The binder covers a largely helical surface of a DsrE family protein from Gammaproteobacteria, where hydrophobic side chains lie among polar ones. It is a nanobody, numbered sequentially along its chain, as is the target. All structures and binding outcomes here are computed, not measured.

Target: MEHNGSQRVLILVASGPSTPARCAAPFHIATLLACMDAEVTLYLTGVGTQLARREVAASLRAVEGGEPLLHFIRNAKQAGSRLLMCRQSGVQLDP

Starting binder: DVQLVESGGGLVQPGGSLRLSCAASESNSSLYIRAWYRQGPGEQRELVAVIFSSGDIHYADSVKGRFTISRDNAKNMVYLLMSNLRPEDTAVYYCNRGPRGPWGQGTQVTVSS

Modelled complex:
């Protein structure tokens, strides 16, 4: 009844559009881990929350000539990864 | 309604080879990952190989060097070439776009002398 063999993995995504080379890997790794029966959560925080914006994800490419970030995000979601975003990142500017 | 249909299974002796095929009913299937899974008798379904839209490939450790996944986007086909087959490769093999259903009927591979 219970799933004893599944691993639960949290991936923190704190890199944003100013470092495009760093943005695809968390979603690619999440996809692979989910395909290997892990419960994967991607937690977007800091400038990483900008990656949740469709226009950003559609235009951002980790490598020249490569797939847009949006494809990596879609793969991760299709594989069952959960995407969570830290809403506190926006409100912490006024402590 | 996208269907992925597996074929190419059969009975083979240890050391033999088979090529499995995964046909997709829709032309946009190249935008998604494609994965082969297998489920042996009394076992959990496990990942065998995955090919990403980028062309990146990952294999389970148990099949590295023996199995090859490939994709023909013009035909909307994904293949699994299995070489040097062992009795422990006996399973129903499934093609899917990831670890979640729905699952097809699969194709039976039996490796026995």
């Amino acid at each position: 009844m219970e799933h004893n063999g599944s691993q639960r993995v949290l991936i923190l995504v704190a890199s944003g559009p100013s470092t495009p080379a760093r943005c695809a890997a968390p979603f690619h790794i999440a996809t692979l881990l989910a395909c290997m029966d892990a419960e994967v959560t991607l937690y977007l925080t800091g400038v990483g929350t900008q990656l949740a914006r469709r226009e950003v994800a559609a235009s951002l490419r980790a490598v020249e000539g490569g797939e847009p970030l949006l494809h990596f995000i879609r793969n991760a979601k299709q594989a069952g990864s959960r995407l969570l975003m830290c809403r506190q990142s926006g409100v912490q500017l006024d402590p | 309604d996208v269907q992925l249909v597996e074929s190419g299974g059969g009975l083979v002796q240890p050391g033999g080879s088979l090529r499995l095929s995964c046909a997709a009913s829709e032309s946009n299937s190249s935008l998604y990952i494609r994965a082969w899974y297998r489920q042996g008798p009394g076992e959990q379904r496990e990942l065998v190989a995955v090919i990403f839209s980028s062309g990146d490939i990952h294999y389970a450790d148990s099949v590295k060097g023996r199995f090859t996944i490939s994709r023909d986007n013009a035909k909307n086909m994904v293949y699994l070439l299995m070489s040097n087959l062992r009795p422990e490769d006996t399973a129903v093999y499934y093609c899917n776009r990831g670890p979640r259903g729905p699952w097809g009927q699969g194709t039976q591979v039996t490796v026995s002398s």

Each trial changes the parent, meaning the best binder so far.

## Trial 1

Q: We change I to A at position 33 in CDR1, where isoleucine rests against target T31 and N75. True or false: this costs predicted binding.

A: True. Alanine only grazes N75 and the binder shifts, suggesting that the larger side chain helps seat it.

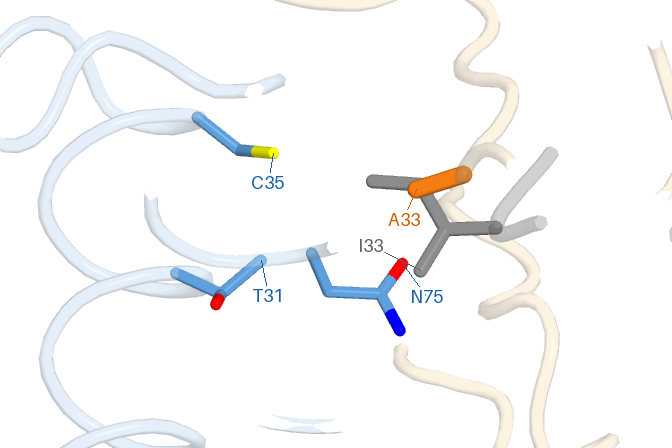
I to A at position 33 near target T31, C35 and N75, with the old side chain gray, the new orange and target residues blue. Only one of the repeated predictions is pictured each time, with dashes for its possible hydrogen bonds; the text goes by what most predictions agree on, which may be fewer bonds.

## Trial 2

Q: We change F to K at position 52, D to E at 56 and R to T at 100. F52 touches target H28, T31 and L32; D56 touches H28; R100 touches G80 and hydrogen-bonds to K77's backbone. Harmful or helpful?

A: Very harmful, by prediction. No reliable binding arrangement emerges, and we cannot single out a culprit.

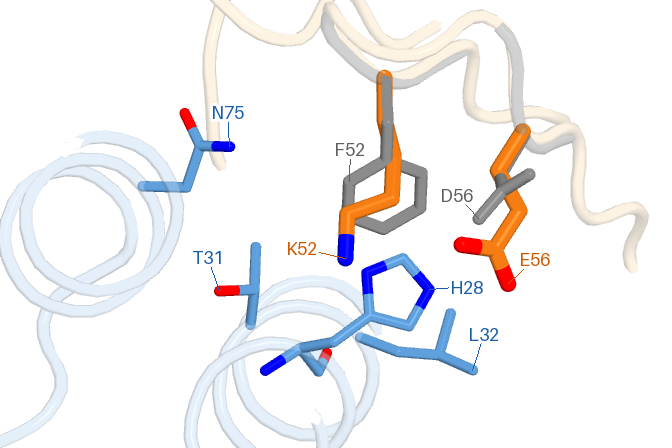
F to K at 52 and D to E at 56, overlaid on the parent's pose near target H28, T31 and L32.

## Trial 3

Q: Is binding lost with R to K at position 100 alone, where this CDR3 arginine meets target G80 and K77's backbone?

A: No, it is predicted to improve, making this the new parent. Lysine keeps the G80 contact but drops the hydrogen bond, so the contacts leave the gain unexplained.

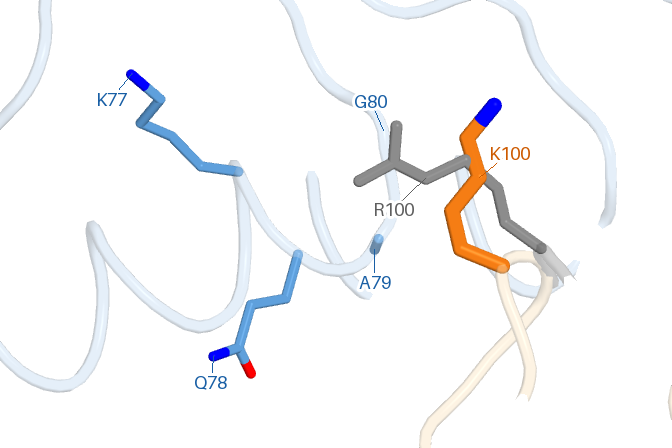
R to K at 100 beside target K77 and G80.

## Trial 4

Q: Were the binder to carry F to E at position 52, replacing the CDR2 ring that lies on target H28, T31 and L32, how would it fare?

A: Likely far worse than the parent. The model cannot place it with confidence, probably because a charge suits this partly hydrophobic patch poorly.

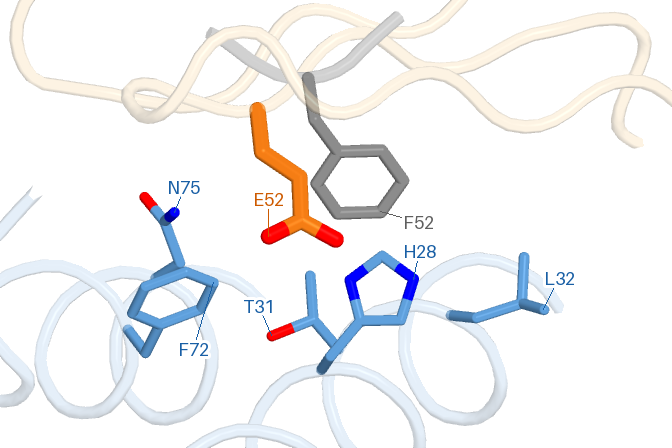
F to E at 52 near target H28, T31 and L32.

## Trial 5

Q: CDR1's Y32 leans on target Q78. Will the target be bound less tightly after Y to V at position 32?

A: Yes, much less tightly in the prediction. Valine still touches Q78, but binder S53 loses its hydrogen bond to target E67. Tyrosine may support the loops' shape, though the contacts hardly explain so large a drop.

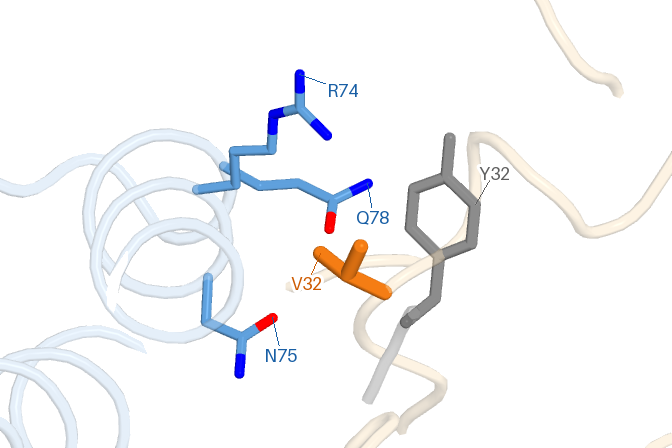
Y to V at 32 near target R74, N75 and Q78.

## Trial 6

Q: Does H to Y at position 58, where CDR2 touches target L32, reduce binding?

A: No, predicted binding holds, and the parent stays. Tyrosine reaches target M36 as well as L32, apparently to little benefit.

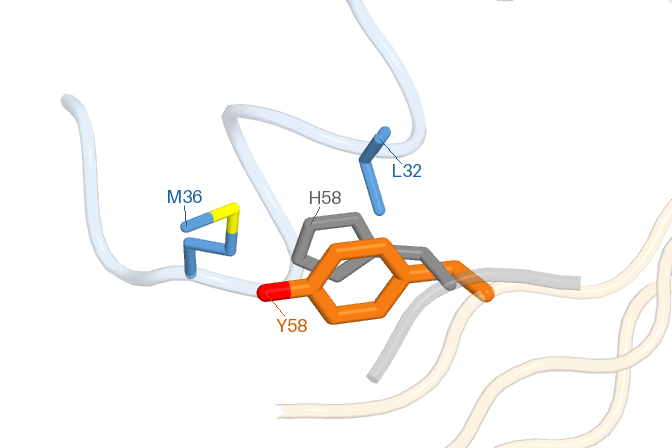
H to Y at 58 beside target L32 and M36.

## Trial 7

Q: CDR3's P99 nestles against target A34, C35 and A79. True or false: P to M at position 99 costs binding.

A: True, as modelled. Methionine trades those partners for target D37, while binder R97 meets target Q78. A long, flexible side chain may fit here less well than a compact one.

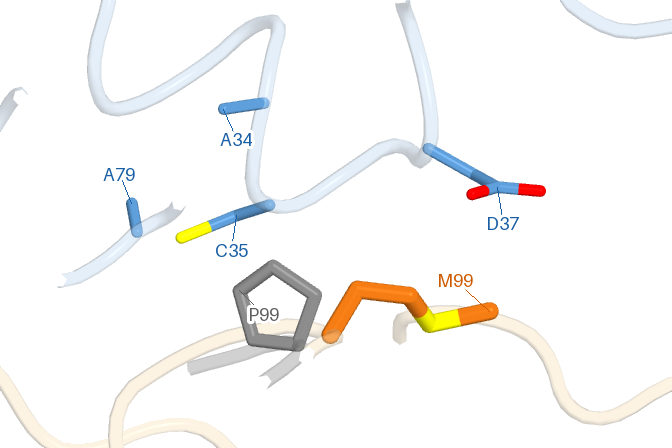
P to M at 99 near target A34, C35, D37 and A79.

## Trial 8

Q: Is F to L at position 52, the residue spanning target H28, T31 and L32, harmful or helpful?

A: The prediction says harmful. Leucine keeps only T31. Binder S53 switches its hydrogen bond from target E67 to N75, and binder S54 meets target F72. Hydrophobicity alone seems insufficient; the ring's breadth probably matters.

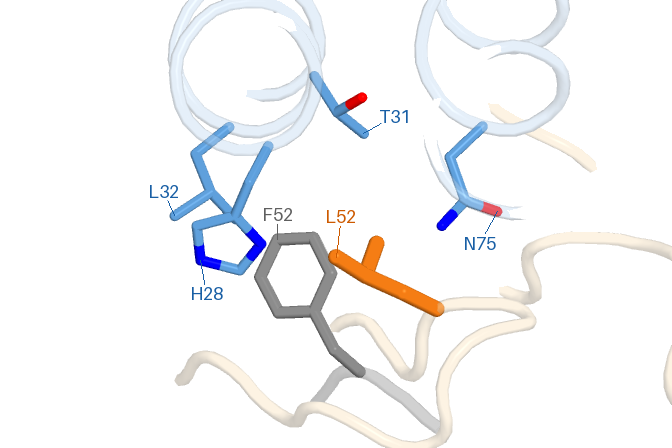
F to L at 52 near target H28, T31 and L32.

## Trial 9

Q: We combine I to A at position 33, F to A at 52 and P to L at 99. The old residues together cover target H28, T31, L32, A34, C35, N75 and A79. Is binding lost?

A: Yes, predicted binding declines sharply, with no dependable complex. Shrinking two hydrophobic contacts plausibly contributes, but no change is isolated.

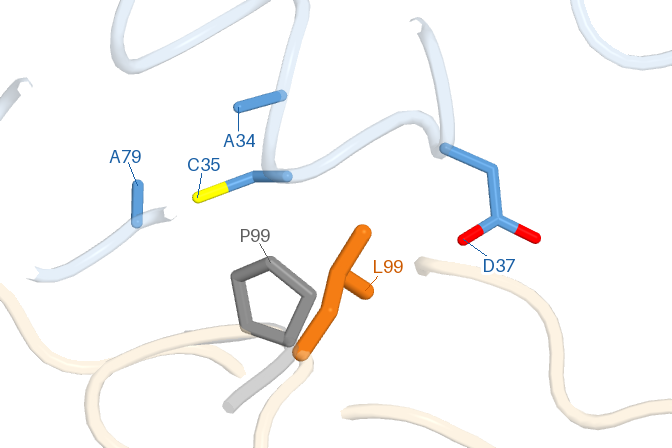
P to L at 99, overlaid on the parent's pose near target A34, C35 and A79.

## Trial 10

Q: I33 touches target T31 and N75, F52 touches H28, T31 and L32, and H58 touches L32. How would the binder fare with I to L at position 33, F to L at 52 and H to F at 58?

A: Likely far worse. Binder L33 meets target C35 and N75, hydrogen-bonding to the latter through its backbone; L52 keeps only H28; F58 adds M36. Binder Y32 reaches target R74, and the S53 bond to target E67 disappears. Leucine at 52 already hurts alone, so it probably shares the blame.

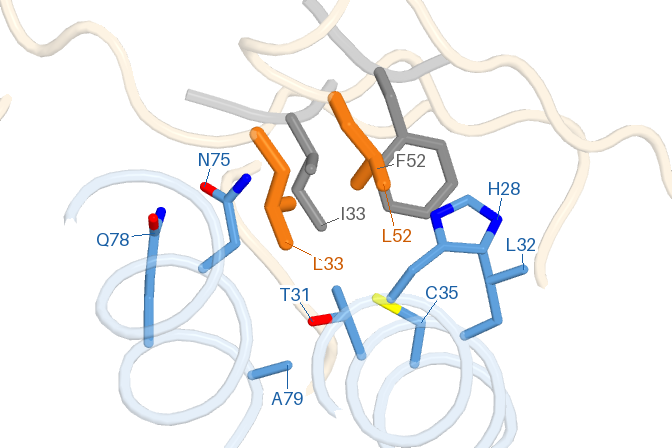
I to L at 33 and F to L at 52 near target H28, T31, C35 and N75.

## Trial 11

Q: We change S to A at position 30, L to H at 31 and D to F at 56. S30 has no lasting partner, L31 touches target H71, and D56 hydrogen-bonds to target H28. Is the target bound less tightly?

A: No, about equally in the model, so the parent stays. Position 30 remains free, while 31 and 56 still touch their partners. The binder's backbone at 31 and 33 now bonds to target N75, and R97 meets Q78. Binder D56's hydrogen bond goes, as do the links from Y32 to target Q78 and S53 to E67. Gains and losses may cancel.

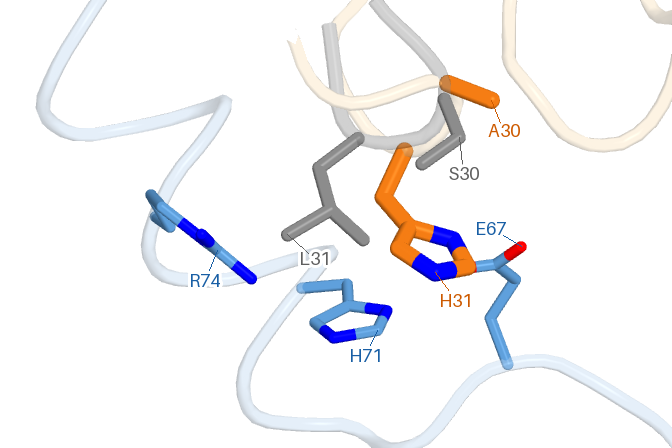
L to H at 31 and S to A at 30 near target E67, H71 and R74.

## Trial 12

Q: Does L to Q at position 31, where CDR1 lies against target H71, reduce binding?

A: No, it increases predicted binding and becomes the parent. Glutamine keeps H71, and the backbone at 31 and 33 hydrogen-bonds to target N75. Binder R97 meets target Q78, and S53 touches E67 without its hydrogen bond. A polar residue may help the loop settle on this polar surface, although trial 11 makes the same backbone bonds without a net gain.

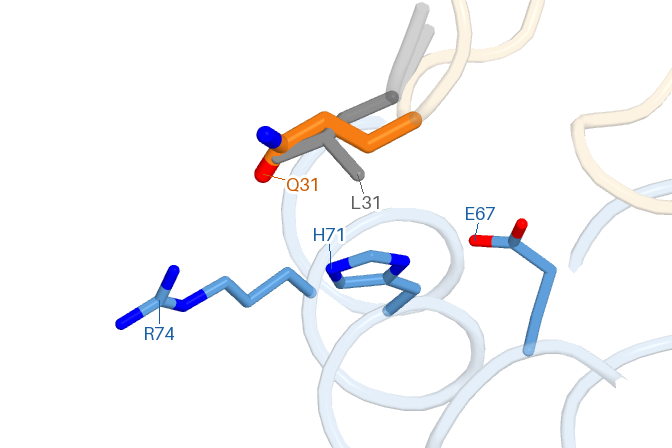
L to Q at 31 near target E67, H71 and R74.

## Trial 13

Q: S53 touches target E67, S54 brushes H28, E67 and F72, and P99 contacts A34, C35 and A79. True or false: S to H at position 53, S to T at 54 and P to V at 99 together cost binding.

A: False; predicted binding rises, and all three carry forward. Binder H53 touches target E67 and F72 and hydrogen-bonds to N75, T54 rests on F72, and V99 meets Q78. Binder D56 bonds to target H28, while K100 leaves G80 for A34's backbone and a salt bridge with D37. Fuller packing and charge pairing may both help, but credit stays with the group.

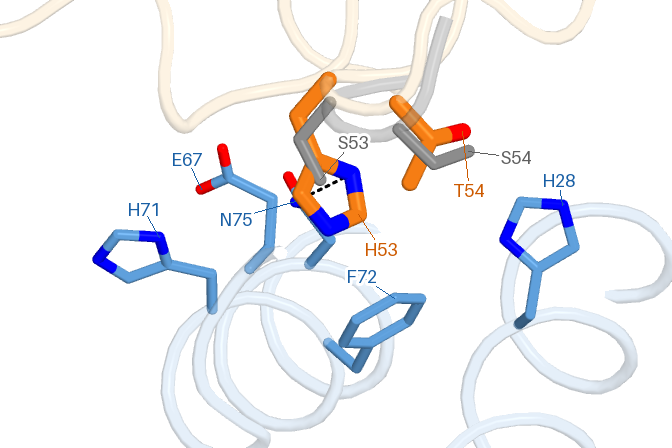
S to H at 53 and S to T at 54 near target E67, F72 and N75.

## Trial 14

Q: F52 covers target H28, T31 and L32, D56 bonds to H28, and K100 engages A34, C35 and D37. Are F to L at position 52, D to A at 56 and K to G at 100 harmful or helpful?

A: Strongly harmful in the calculation, which finds no trustworthy arrangement. Losing a ring and two polar partners together is the likely cause.

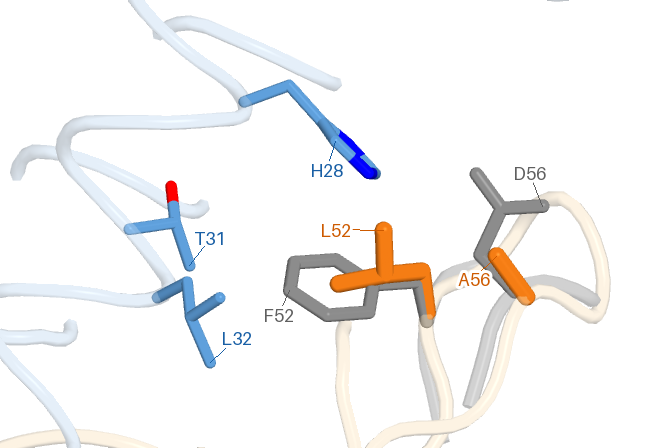
F to L at 52 and D to A at 56, overlaid on the parent's pose near target H28, T31 and L32.

## Trial 15

Q: CDR2's V50 only skims target L32. Is binding lost with V to L at position 50?

A: No, it is predicted to be preserved, and we keep the parent. Leucine contacts target L32 and C35, but extra packing here seems to add little.

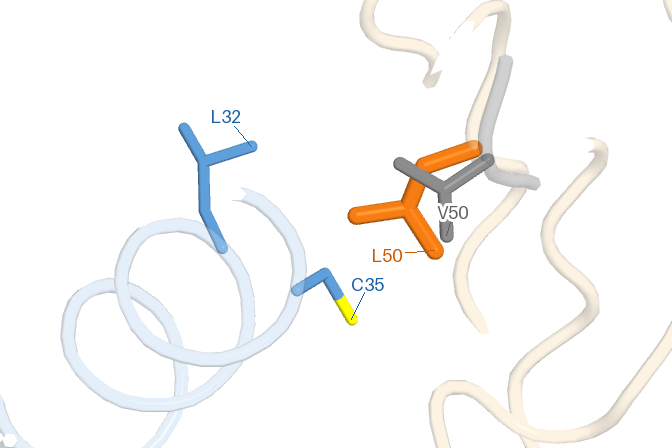
V to L at 50 beside target L32 and C35.

## Trial 16

Q: Q31 engages target H71, R74 and N75; I33 engages T31 and N75; K100 engages A34, C35 and D37. How would the binder fare with Q to L at position 31, I to A at 33 and K to R at 100?

A: Likely far worse, with no convincing complex. Each replacement has fared worse in an earlier single comparison, so their costs may add.

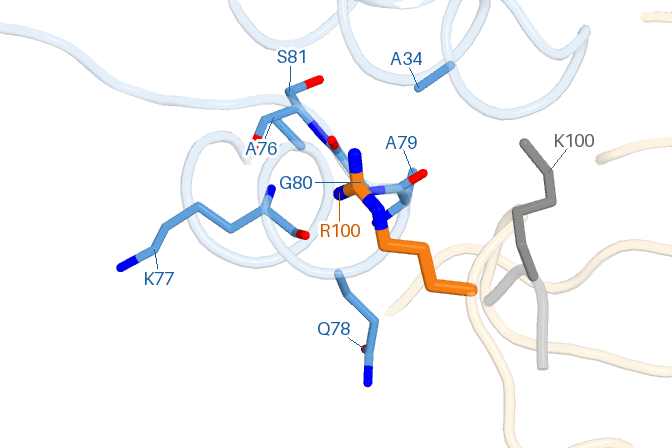
K to R at 100, overlaid on the parent's pose near target A34, K77 and G80.

## What the target wants

The best design comes from trial 13. It carries Q31, H53, T54, V99 and K100, and is confidently modelled with far better predicted binding than the start.

Final binder: DVQLVESGGGLVQPGGSLRLSCAASESNSSQYIRAWYRQGPGEQRELVAVIFHTGDIHYADSVKGRFTISRDNAKNMVYLLMSNLRPEDTAVYYCNRGVKGPWGQGTQVTVSS

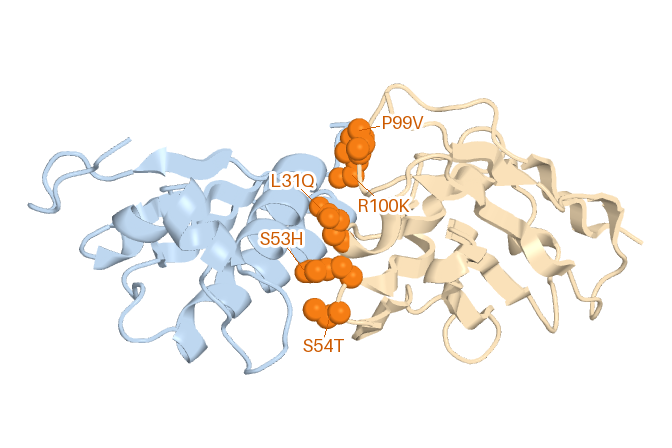
The final complex, target pale blue and binder pale orange, with changed side chains as orange spheres.

The predictions favor an aromatic F52 over target H28, T31 and L32, a branched hydrophobic I33 against T31 and N75, and the large Y32 beside Q78. Framework Y37 and L47, never varied, contact target C35.

Around this core, they favor polar Q31 by target H71, R74 and N75, and positive K100 near target D37. Binder H53, T54 and V99 are supported as a set. Extra bulk at 50 or 58 brings no predicted gain, while the changes to avoid are shrinking 32 or 33, putting leucine or a charge at 52, and placing methionine at 99.